Type IV restriction enzymes cut modified DNA, and the target here is an Mrr domain-containing protein of that class from Methylococcales, possibly one domain of a longer chain. The site poses a mixed chemical problem. A greasy patch formed by F9, C12, I14, V38, V45, Y103, I105 and L114 lies beside charged residues such as K42, D43 and R79, while the loop from S118 to V124 offers much of its backbone for hydrogen bonding. A binder must therefore bury hydrophobic surface without leaving charge or backbone polarity unanswered.

Target sequence: MRPSAVRLFRECGIDVHEVYQNINVKRDGEGLELDLLVVNEKDAVAIECKNNLSIDDVNEHLARLDKIKRLMPRYKDNRILGAVAGMIIPDNVATYAIRKGLYVIGQNGDHLELRNESVFVPNVW

The binder is a nanobody, numbered sequentially along the chain shown.

Starting binder sequence: QVQLQESGGGLVQPGGSLRLSCAASGSTSSVYTWGWYRQDPGKGRELVALIIVNVIISYAGSVKGRFTISRDNAKNTVYLEMSSLKPEDTAVYYCNARILIGRRSQEEFWGQGTQVTVSS

Predicted starting complex, target first:
Amino acid sequence: MRPSAVRLFRECGIDVHEVYQNINVKRDGEGLELDLLVVNEKDAVAIECKNNLSIDDVNEHLARLDKIKRLMPRYKDNRILGAVAGMIIPDNVATYAIRKGLYVIGQNGDHLELRNESVFVPNVW
Amino acid sequence: QVQLQESGGGLVQPGGSLRLSCAASGSTSSVYTWGWYRQDPGKGRELVALIIVNVIISYAGSVKGRFTISRDNAKNTVYLEMSSLKPEDTAVYYCNARILIGRRSQEEFWGQGTQVTVSS
Repeated sequence: MRPSAVRLFRECGIDVHEVYQNINVKRDGEGLELDLLVVNEKDAVAIECKNNLSIDDVNEHLARLDKIKRLMPRYKDNRILGAVAGMIIPDNVATYAIRKGLYVIGQNGDHLELRNESVFVPNVW
Repeated sequence: QVQLQESGGGLVQPGGSLRLSCAASGSTSSVYTWGWYRQDPGKGRELVALIIVNVIISYAGSVKGRFTISRDNAKNTVYLEMSSLKPEDTAVYYCNARILIGRRSQEEFWGQGTQVTVSS
């Protein structure tokens, strides 16, 4: 999922110069592990990838998002958006993640598929 | 304030190609989503393609593999490259921009639209 996601973003013509993978940060006894952080001038999207996405995975990612600015203060002036990605995303898990303000990204063959409807408004961390 | 102006529409035969352009001005650095929508008479606007935070691209199923959305940051312009056009692609195409104005709040901006007609 992760290498494929970076390739797919670039193949769609998006200027993705700052893609960080497998981030591991520790500060003041707290830790954060994040699969992908994609950064542009004003926004950053923290993306967690799983083969089979679960409710627990979504909750863990929400906890991650709450810590990003504290553990990585270089992004304090960015709008932090969240996304979860999975090869298998049960409908109830997708609905839950969307209600929590996350983008939900599935994989359909060799490309990514957004599960959110066009009227969706993300949460900002 | 974001102002959007579409261009590039016209009449094309089935199987043909068009490139739509959307020139943007104003507070464009605050935009988090750029999109193309289309509308048939008597129907609501339907999503065609989105770019979200310059990273995530989404297409309507009916246009996947035929349409490509892209953005040129330097020209402040969003494009829709349409190929293998079908009569059902006939619609007014609208450019859309969204700005986040709160934790779960947004403001939308629309262009005036450009007509695409696919007919023999």

In the starting design, the hydrophobic CDR2 residues I52, V53, V55, I56 and I57 cover the greasy patch. In CDR1, S30 hydrogen-bonds to target K42 and Y32 rests against target P122. In CDR3, R98, R103 and R104 reach the backbone of the target loop, and L100 sits among R79, P122 and V124. All structures and outcomes below are computational estimates derived from predicted interfaces; none has been measured. Each mutant is compared with the incumbent, the best design up to that point.

## First mutant: S30D + S58K

With the starting design as the baseline, S30D + S58K is predicted to raise affinity for the target, and the mutant becomes the incumbent. In CDR1, S30 hydrogen-bonds to target K42, and its backbone bonds to R79. D30 keeps the backbone bond and forms a salt bridge with K42. In CDR2, S58 only touches L114, whereas K58 also hydrogen-bonds to the L114 backbone. A plausible reason is that an acid suits the basic K42 better than a neutral hydroxyl does, though the two substitutions are not separated.

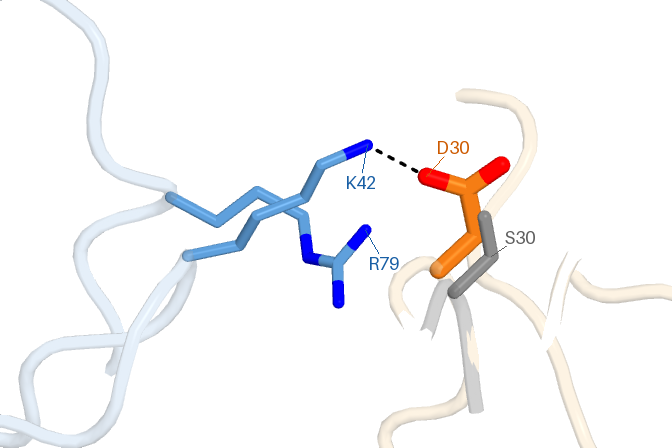
Close-up of S30D, with the old side chain in gray, the new one in orange and target residues K42 and R79 in blue. In every panel, a dashed line is a polar contact in that particular model; some don't hold up in repeat predictions, and the text doesn't count them.

## Second mutant: V31R + Y32Q + V55I

If V31R + Y32Q + V55I were made, binding would probably be badly compromised, so the incumbent stands. R31 finds no lasting partner on the target, where V31 had only marginal contact. Q32 exchanges the aromatic contact with P122 for one with R79. In CDR2, I55 still touches V38 and gains V45, but loses F9. The backbone bond from D30 to R79 also disappears. The larger isoleucine may fit less well in the space that V55 fills, but the loss belongs to the set.

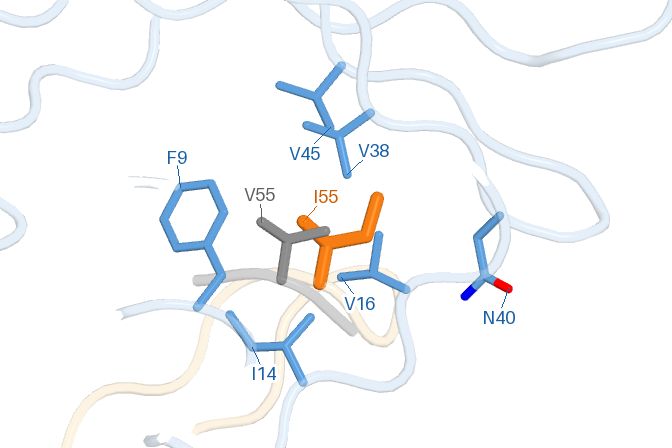
Close-up of V55I among target residues F9, I14, V16, V38, N40 and V45.

## Third mutant: I52E + V53P + Q106E

If we introduce I52E + V53P + Q106E, what we should expect to see is much looser binding, and the incumbent is retained. In the incumbent, I52 lies against Y103, V53 against D43 and V45, and Q106, in CDR3, against V121. The mutant yields no reliable predicted placement for any of the three new residues, so its contacts cannot be read. One likely contributor is E52, which puts a negative charge where a hydrophobic side chain had been buried.

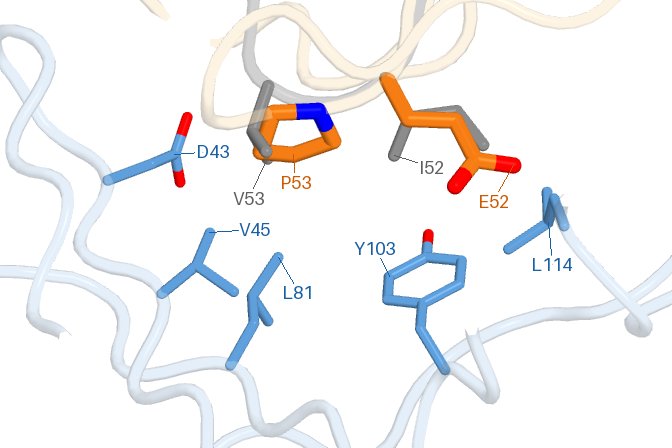
Close-up of V53P and I52E, laid onto the earlier design's pose, near target residues D43, V45, L81, Y103 and L114.

## Fourth mutant: Q106D + E108Q

The Q106D + E108Q mutant is predicted to engage the target more strongly than the incumbent does, and it takes over that role. Both positions lie late in CDR3. D106 keeps the contact that Q106 makes with V121, and residue 108 has no steady target contact before or after. The gains appear elsewhere: V55 reaches V16, R98 adds a hydrogen bond to the F120 backbone, and R103 touches N123. The direct contacts of the substituted residues do not explain the improvement.

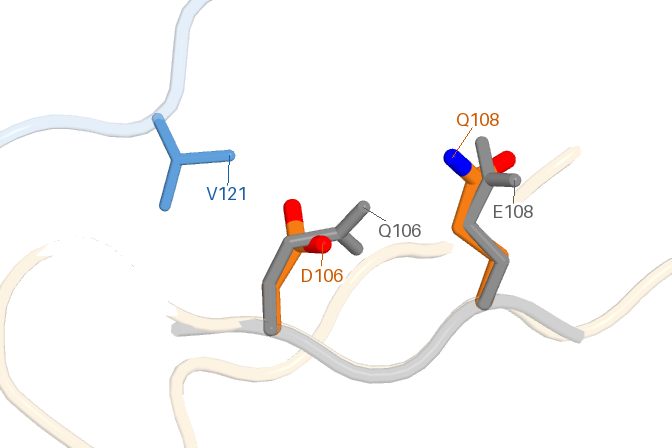
Close-up of Q106D and E108Q, with target residue V121.

## Fifth mutant: I57L + L100V

The I57L + L100V pair is predicted to reduce affinity for the target, and the incumbent is unchanged. In CDR2, L57 keeps the contacts of I57 with C12 and I14. In CDR3, L100 touches R79, P122 and V124, but V100 retains only V124. R104 also loses its backbone pairing with P122. The shorter valine probably fills less of this pocket, which makes position 100 the more visible source of loss without proving it the cause.

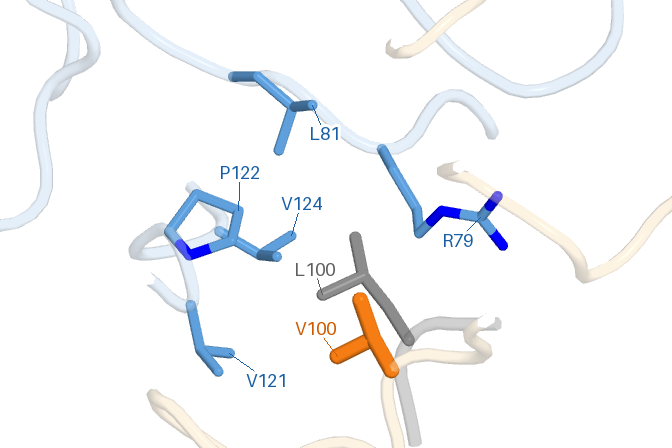
Close-up of L100V near target residues R79, L81, V121, P122 and V124.

## Sixth mutant: S29N + R98N

With S29N + R98N introduced, the predicted affinity of the binder for the target falls, and the incumbent is kept. Residue 29, in CDR1, makes only marginal contact with the target in either form. R98, in CDR3, hydrogen-bonds to the backbone of S118 and F120, while N98 makes no stable contact at all. The shorter asparagine probably cannot span the distance that arginine covers.

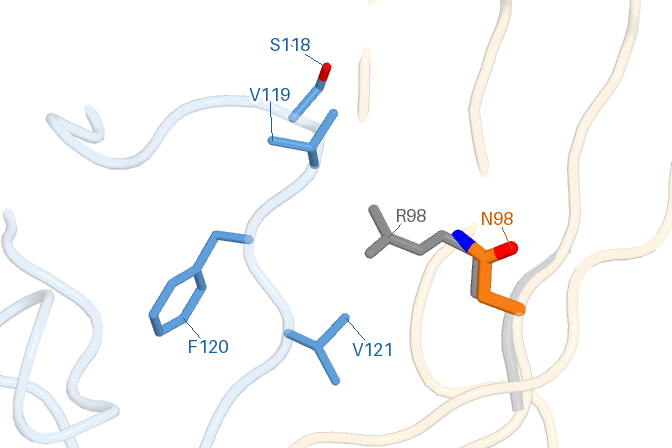
Close-up of R98N near target residues S118, V119, F120 and V121.

## Seventh mutant: Y32H + N54W + I57F

Measured against the incumbent, Y32H + N54W + I57F is predicted to lower affinity for the target, and the mutant is set aside. H32 has only slight contact with Y103 and P122, where Y32 rests firmly against P122. W54 spreads over V38, V39, N40, D43 and V45, far more than N54, which touches N40 alone. F57, however, loses the contacts of I57 with C12 and I14, and V53 loses D43. The bulk of the new aromatic rings may displace neighbouring residues, so the added tryptophan contacts do not pay off in this combination.

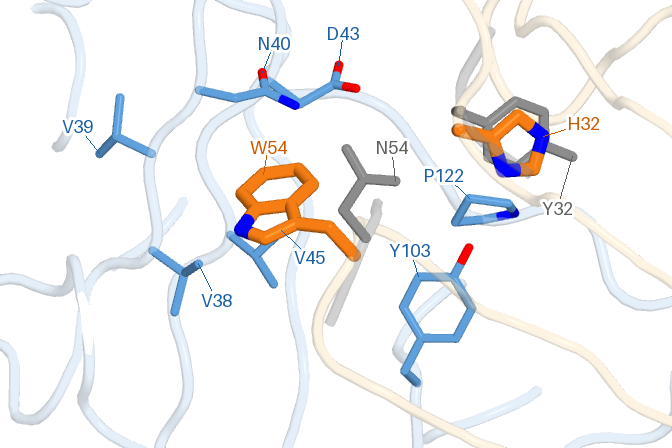
Close-up of N54W and Y32H near target residues V38, V39, N40, D43, V45, Y103 and P122.

## Eighth mutant: Y32I + R103Y + R104H

If Y32I + R103Y + R104H were made, binding would probably be severely compromised; the incumbent remains. I32 leaves P122 for L81. Y103 of the binder has no steady contact, whereas R103 hydrogen-bonds to the V124 backbone and touches N123. H104 keeps only N123, losing the hydrogen bonds of R104 to the backbone of R99 and V121. Replacing two long, charged side chains probably strips the target loop of much of its polar anchoring, although Y32I may add to the damage.

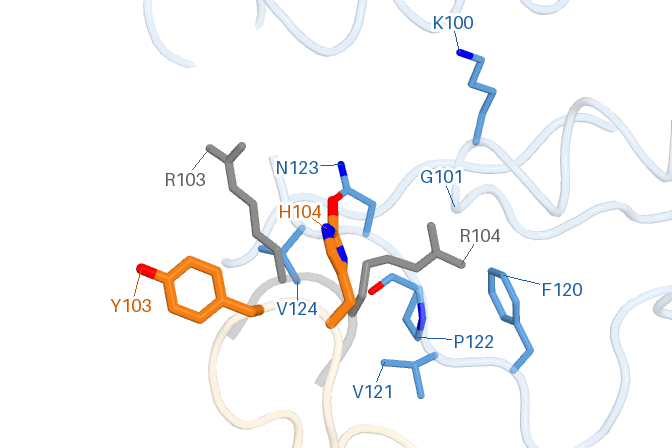
Close-up of R104H and R103Y near target residues K100, G101, F120, V121, P122, N123 and V124.

## Ninth mutant: V55L + L100S

If we introduce V55L + L100S, what the prediction shows is looser binding, and the incumbent holds. V55 touches F9, I14, V16 and V38, while L55 keeps only F9 and V38. S100 retains R79 but gives up P122 and V124. The small, polar serine is a poor replacement for leucine beside those hydrophobic residues, and this probably contributes, but the pair leaves the shares undecided.

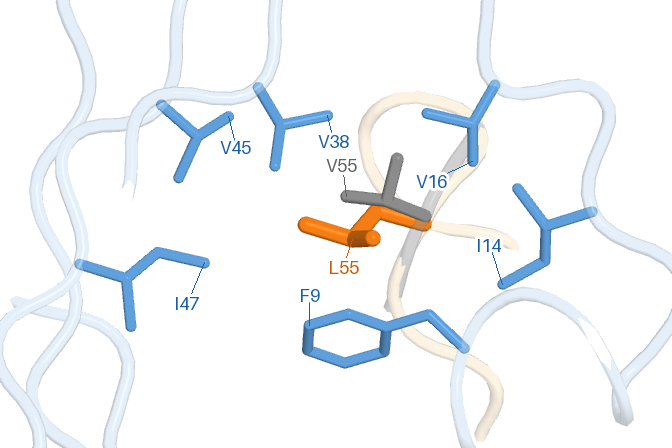
Close-up of V55L near target residues F9, I14, V16, V38, V45 and I47.

## Tenth mutant: S29Y + K58W + G102F

The S29Y + K58W + G102F mutant is predicted to engage the target much less strongly than the incumbent does, and it is not carried forward. Y29 gains contact with K42, and F102 makes no steady contact. K58 hydrogen-bonds to the backbone of L114 and N116; W58 keeps only its contact with the L114 side of the site. Tryptophan lacks the charged amine of lysine, which may explain part of the loss. L50 also loses S118, and V55 loses V16.

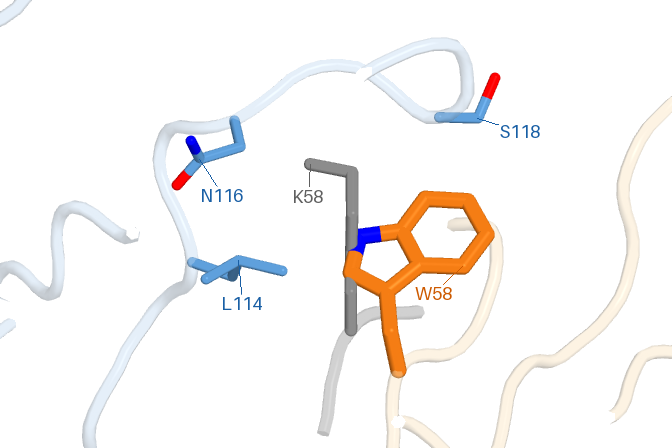
Close-up of K58W near target residues L114, N116 and S118.

## Eleventh mutant: K58F + R103H

The K58F + R103H pair is predicted to be neutral with respect to affinity for the target, so the incumbent stays in place. F58 gives up the backbone hydrogen bonds of K58 but lies across I105, L112, E113 and L114. H103 preserves the hydrogen bond to the V124 backbone and loses N123. Hydrophobic contact from phenylalanine may offset the lost polar bonds, though the two substitutions could also be cancelling each other.

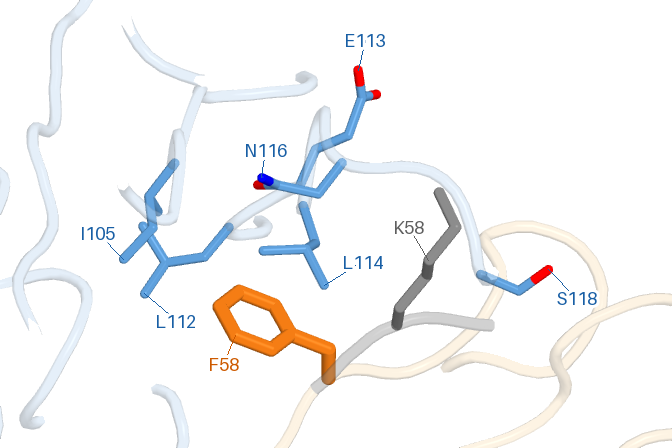
Close-up of K58F near target residues I105, L112, E113, L114, N116 and S118.

## Twelfth mutant: V55T + G102Q

With V55T + G102Q introduced, the predicted affinity of the binder for the target drops, and the incumbent survives. T55 keeps I14 and V38 but loses F9 and V16. Q102 makes no steady contact, and G102 had only a marginal one. Threonine is close to valine in size but more polar, which probably suits this greasy pocket less well.

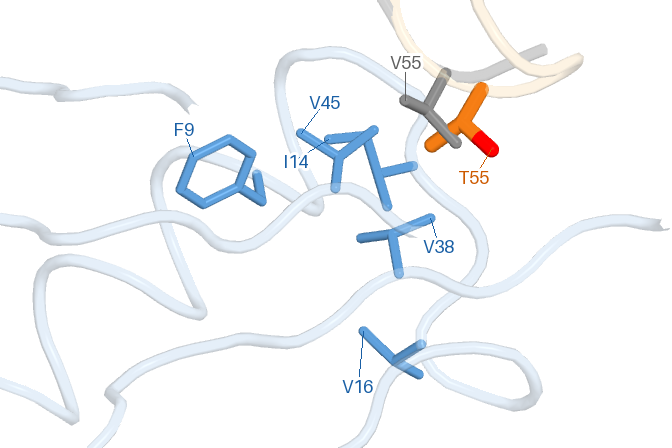
Close-up of V55T near target residues F9, I14, V16, V38 and V45.

## Thirteenth mutant: D30S + D106Q

Relative to the incumbent, D30S + D106Q is predicted to lower affinity for the target, and neither substitution is kept. S30 still hydrogen-bonds to K42, and its backbone still bonds to R79, but the salt bridge is gone. Q106 touches V121 just as D106 does. R98 loses the F120 backbone, and R103 loses N123. Loss of the charge pair with K42 is a reasonable partial explanation; the contribution of position 106 remains unclear.

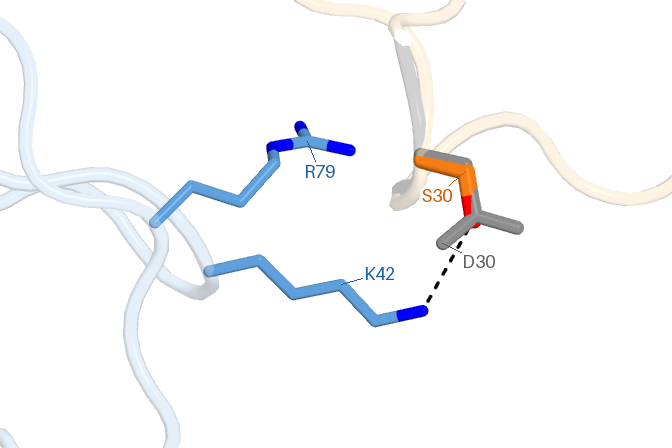
Close-up of D30S near target residues K42 and R79.

## Fourteenth mutant: V53G + R104T

If V53G + R104T were made, binding would probably be heavily compromised, and the incumbent persists. G53 has only faint contact where V53 rests against D43 and V45. T104 just grazes V121, losing the hydrogen bonds of R104 to the backbone of R99 and V121 as well as its contacts with G101, P122 and N123. Both replacements are much smaller, so lost reach and lost hydrophobic surface probably act together.

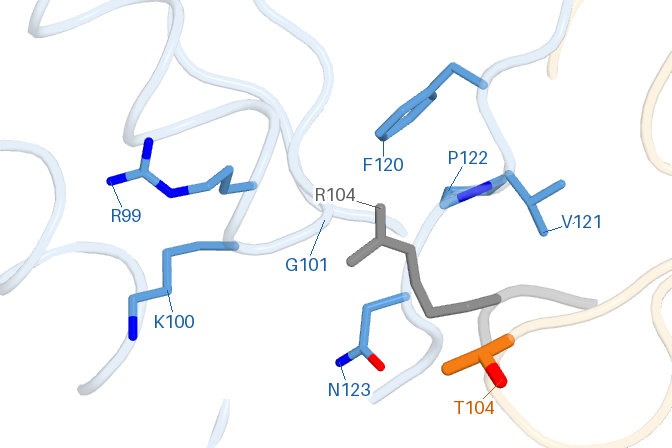
Close-up of R104T near target residues R99, K100, G101, F120, V121, P122 and N123.

## Fifteenth mutant: Y32N + W34Y + N54G

If we introduce Y32N + W34Y + N54G, what the prediction shows is tighter binding, and the mutant becomes the incumbent. N32 leaves P122 and hydrogen-bonds to D43 and Y103. Residue 34 has no steady target contact in either form, and G54 keeps only marginal contact where N54 touched N40. Elsewhere, L100 gains L81, and R103 gains a hydrogen bond to N123. The small, polar N32 probably suits D43 and Y103, but the benefit cannot be assigned to it alone.

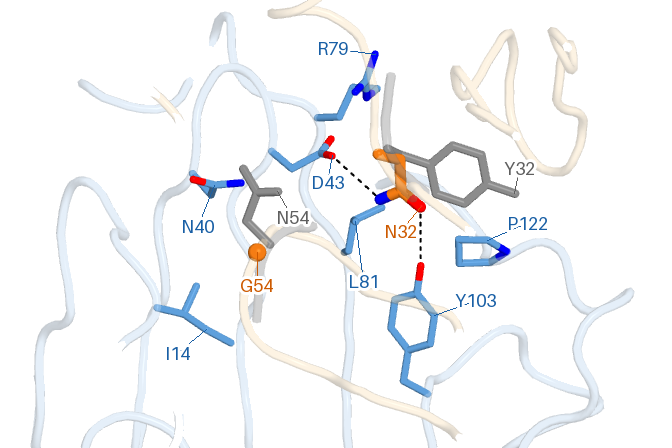
Close-up of Y32N and N54G near target residues I14, N40, D43, R79, L81, Y103 and P122.

## The final design and what the target wants

This last incumbent is the best design overall, and it is predicted to bind far better than the start. It carries S30D, Y32N, W34Y, N54G, S58K, Q106D and E108Q.

Final binder sequence: QVQLQESGGGLVQPGGSLRLSCAASGSTSDVNTYGWYRQDPGKGRELVALIIVGVIIKYAGSVKGRFTISRDNAKNTVYLEMSSLKPEDTAVYYCNARILIGRRSDEQFWGQGTQVTVSS

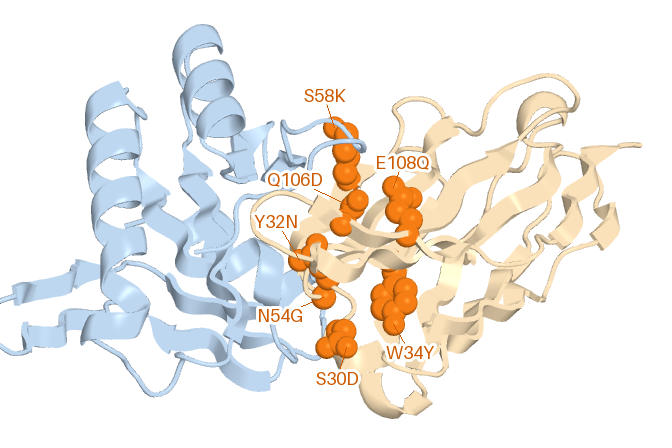
The whole final complex, with the target in pale blue, the binder in pale orange and the side chains that differ from the start as orange spheres.

The predictions favor a binder that matches each part of the site in kind. Facing K42, position 30 favors an acid: aspartate arrives in a better mutant and leaves in a worse one, each time with a companion. In CDR2, position 55 favors valine, since isoleucine, leucine and threonine all appear in weaker mutants. Position 53 also favors valine over proline or glycine, and I57 is best left alone. Position 58 accepts lysine, and phenylalanine appears tolerable, while tryptophan appears only in a much weaker set.

In CDR3, the target loop favors long, basic side chains at 98 and 104 that reach its backbone. Position 103 is less strict, since histidine appears in a neutral pair. L100 should remain a leucine, as valine and serine both accompany losses. At position 32, asparagine appears in the better mutant, while glutamine, histidine and isoleucine appear in worse ones. Aspartate at 106 looks favorable, but its contacts do not say why.

What to avoid is charge in the hydrophobic patch, short replacements for the anchoring arginines, and extra bulk in CDR2 valued only for the contacts it adds. Because every mutant combines substitutions, these remain predicted preferences, best tested one position at a time.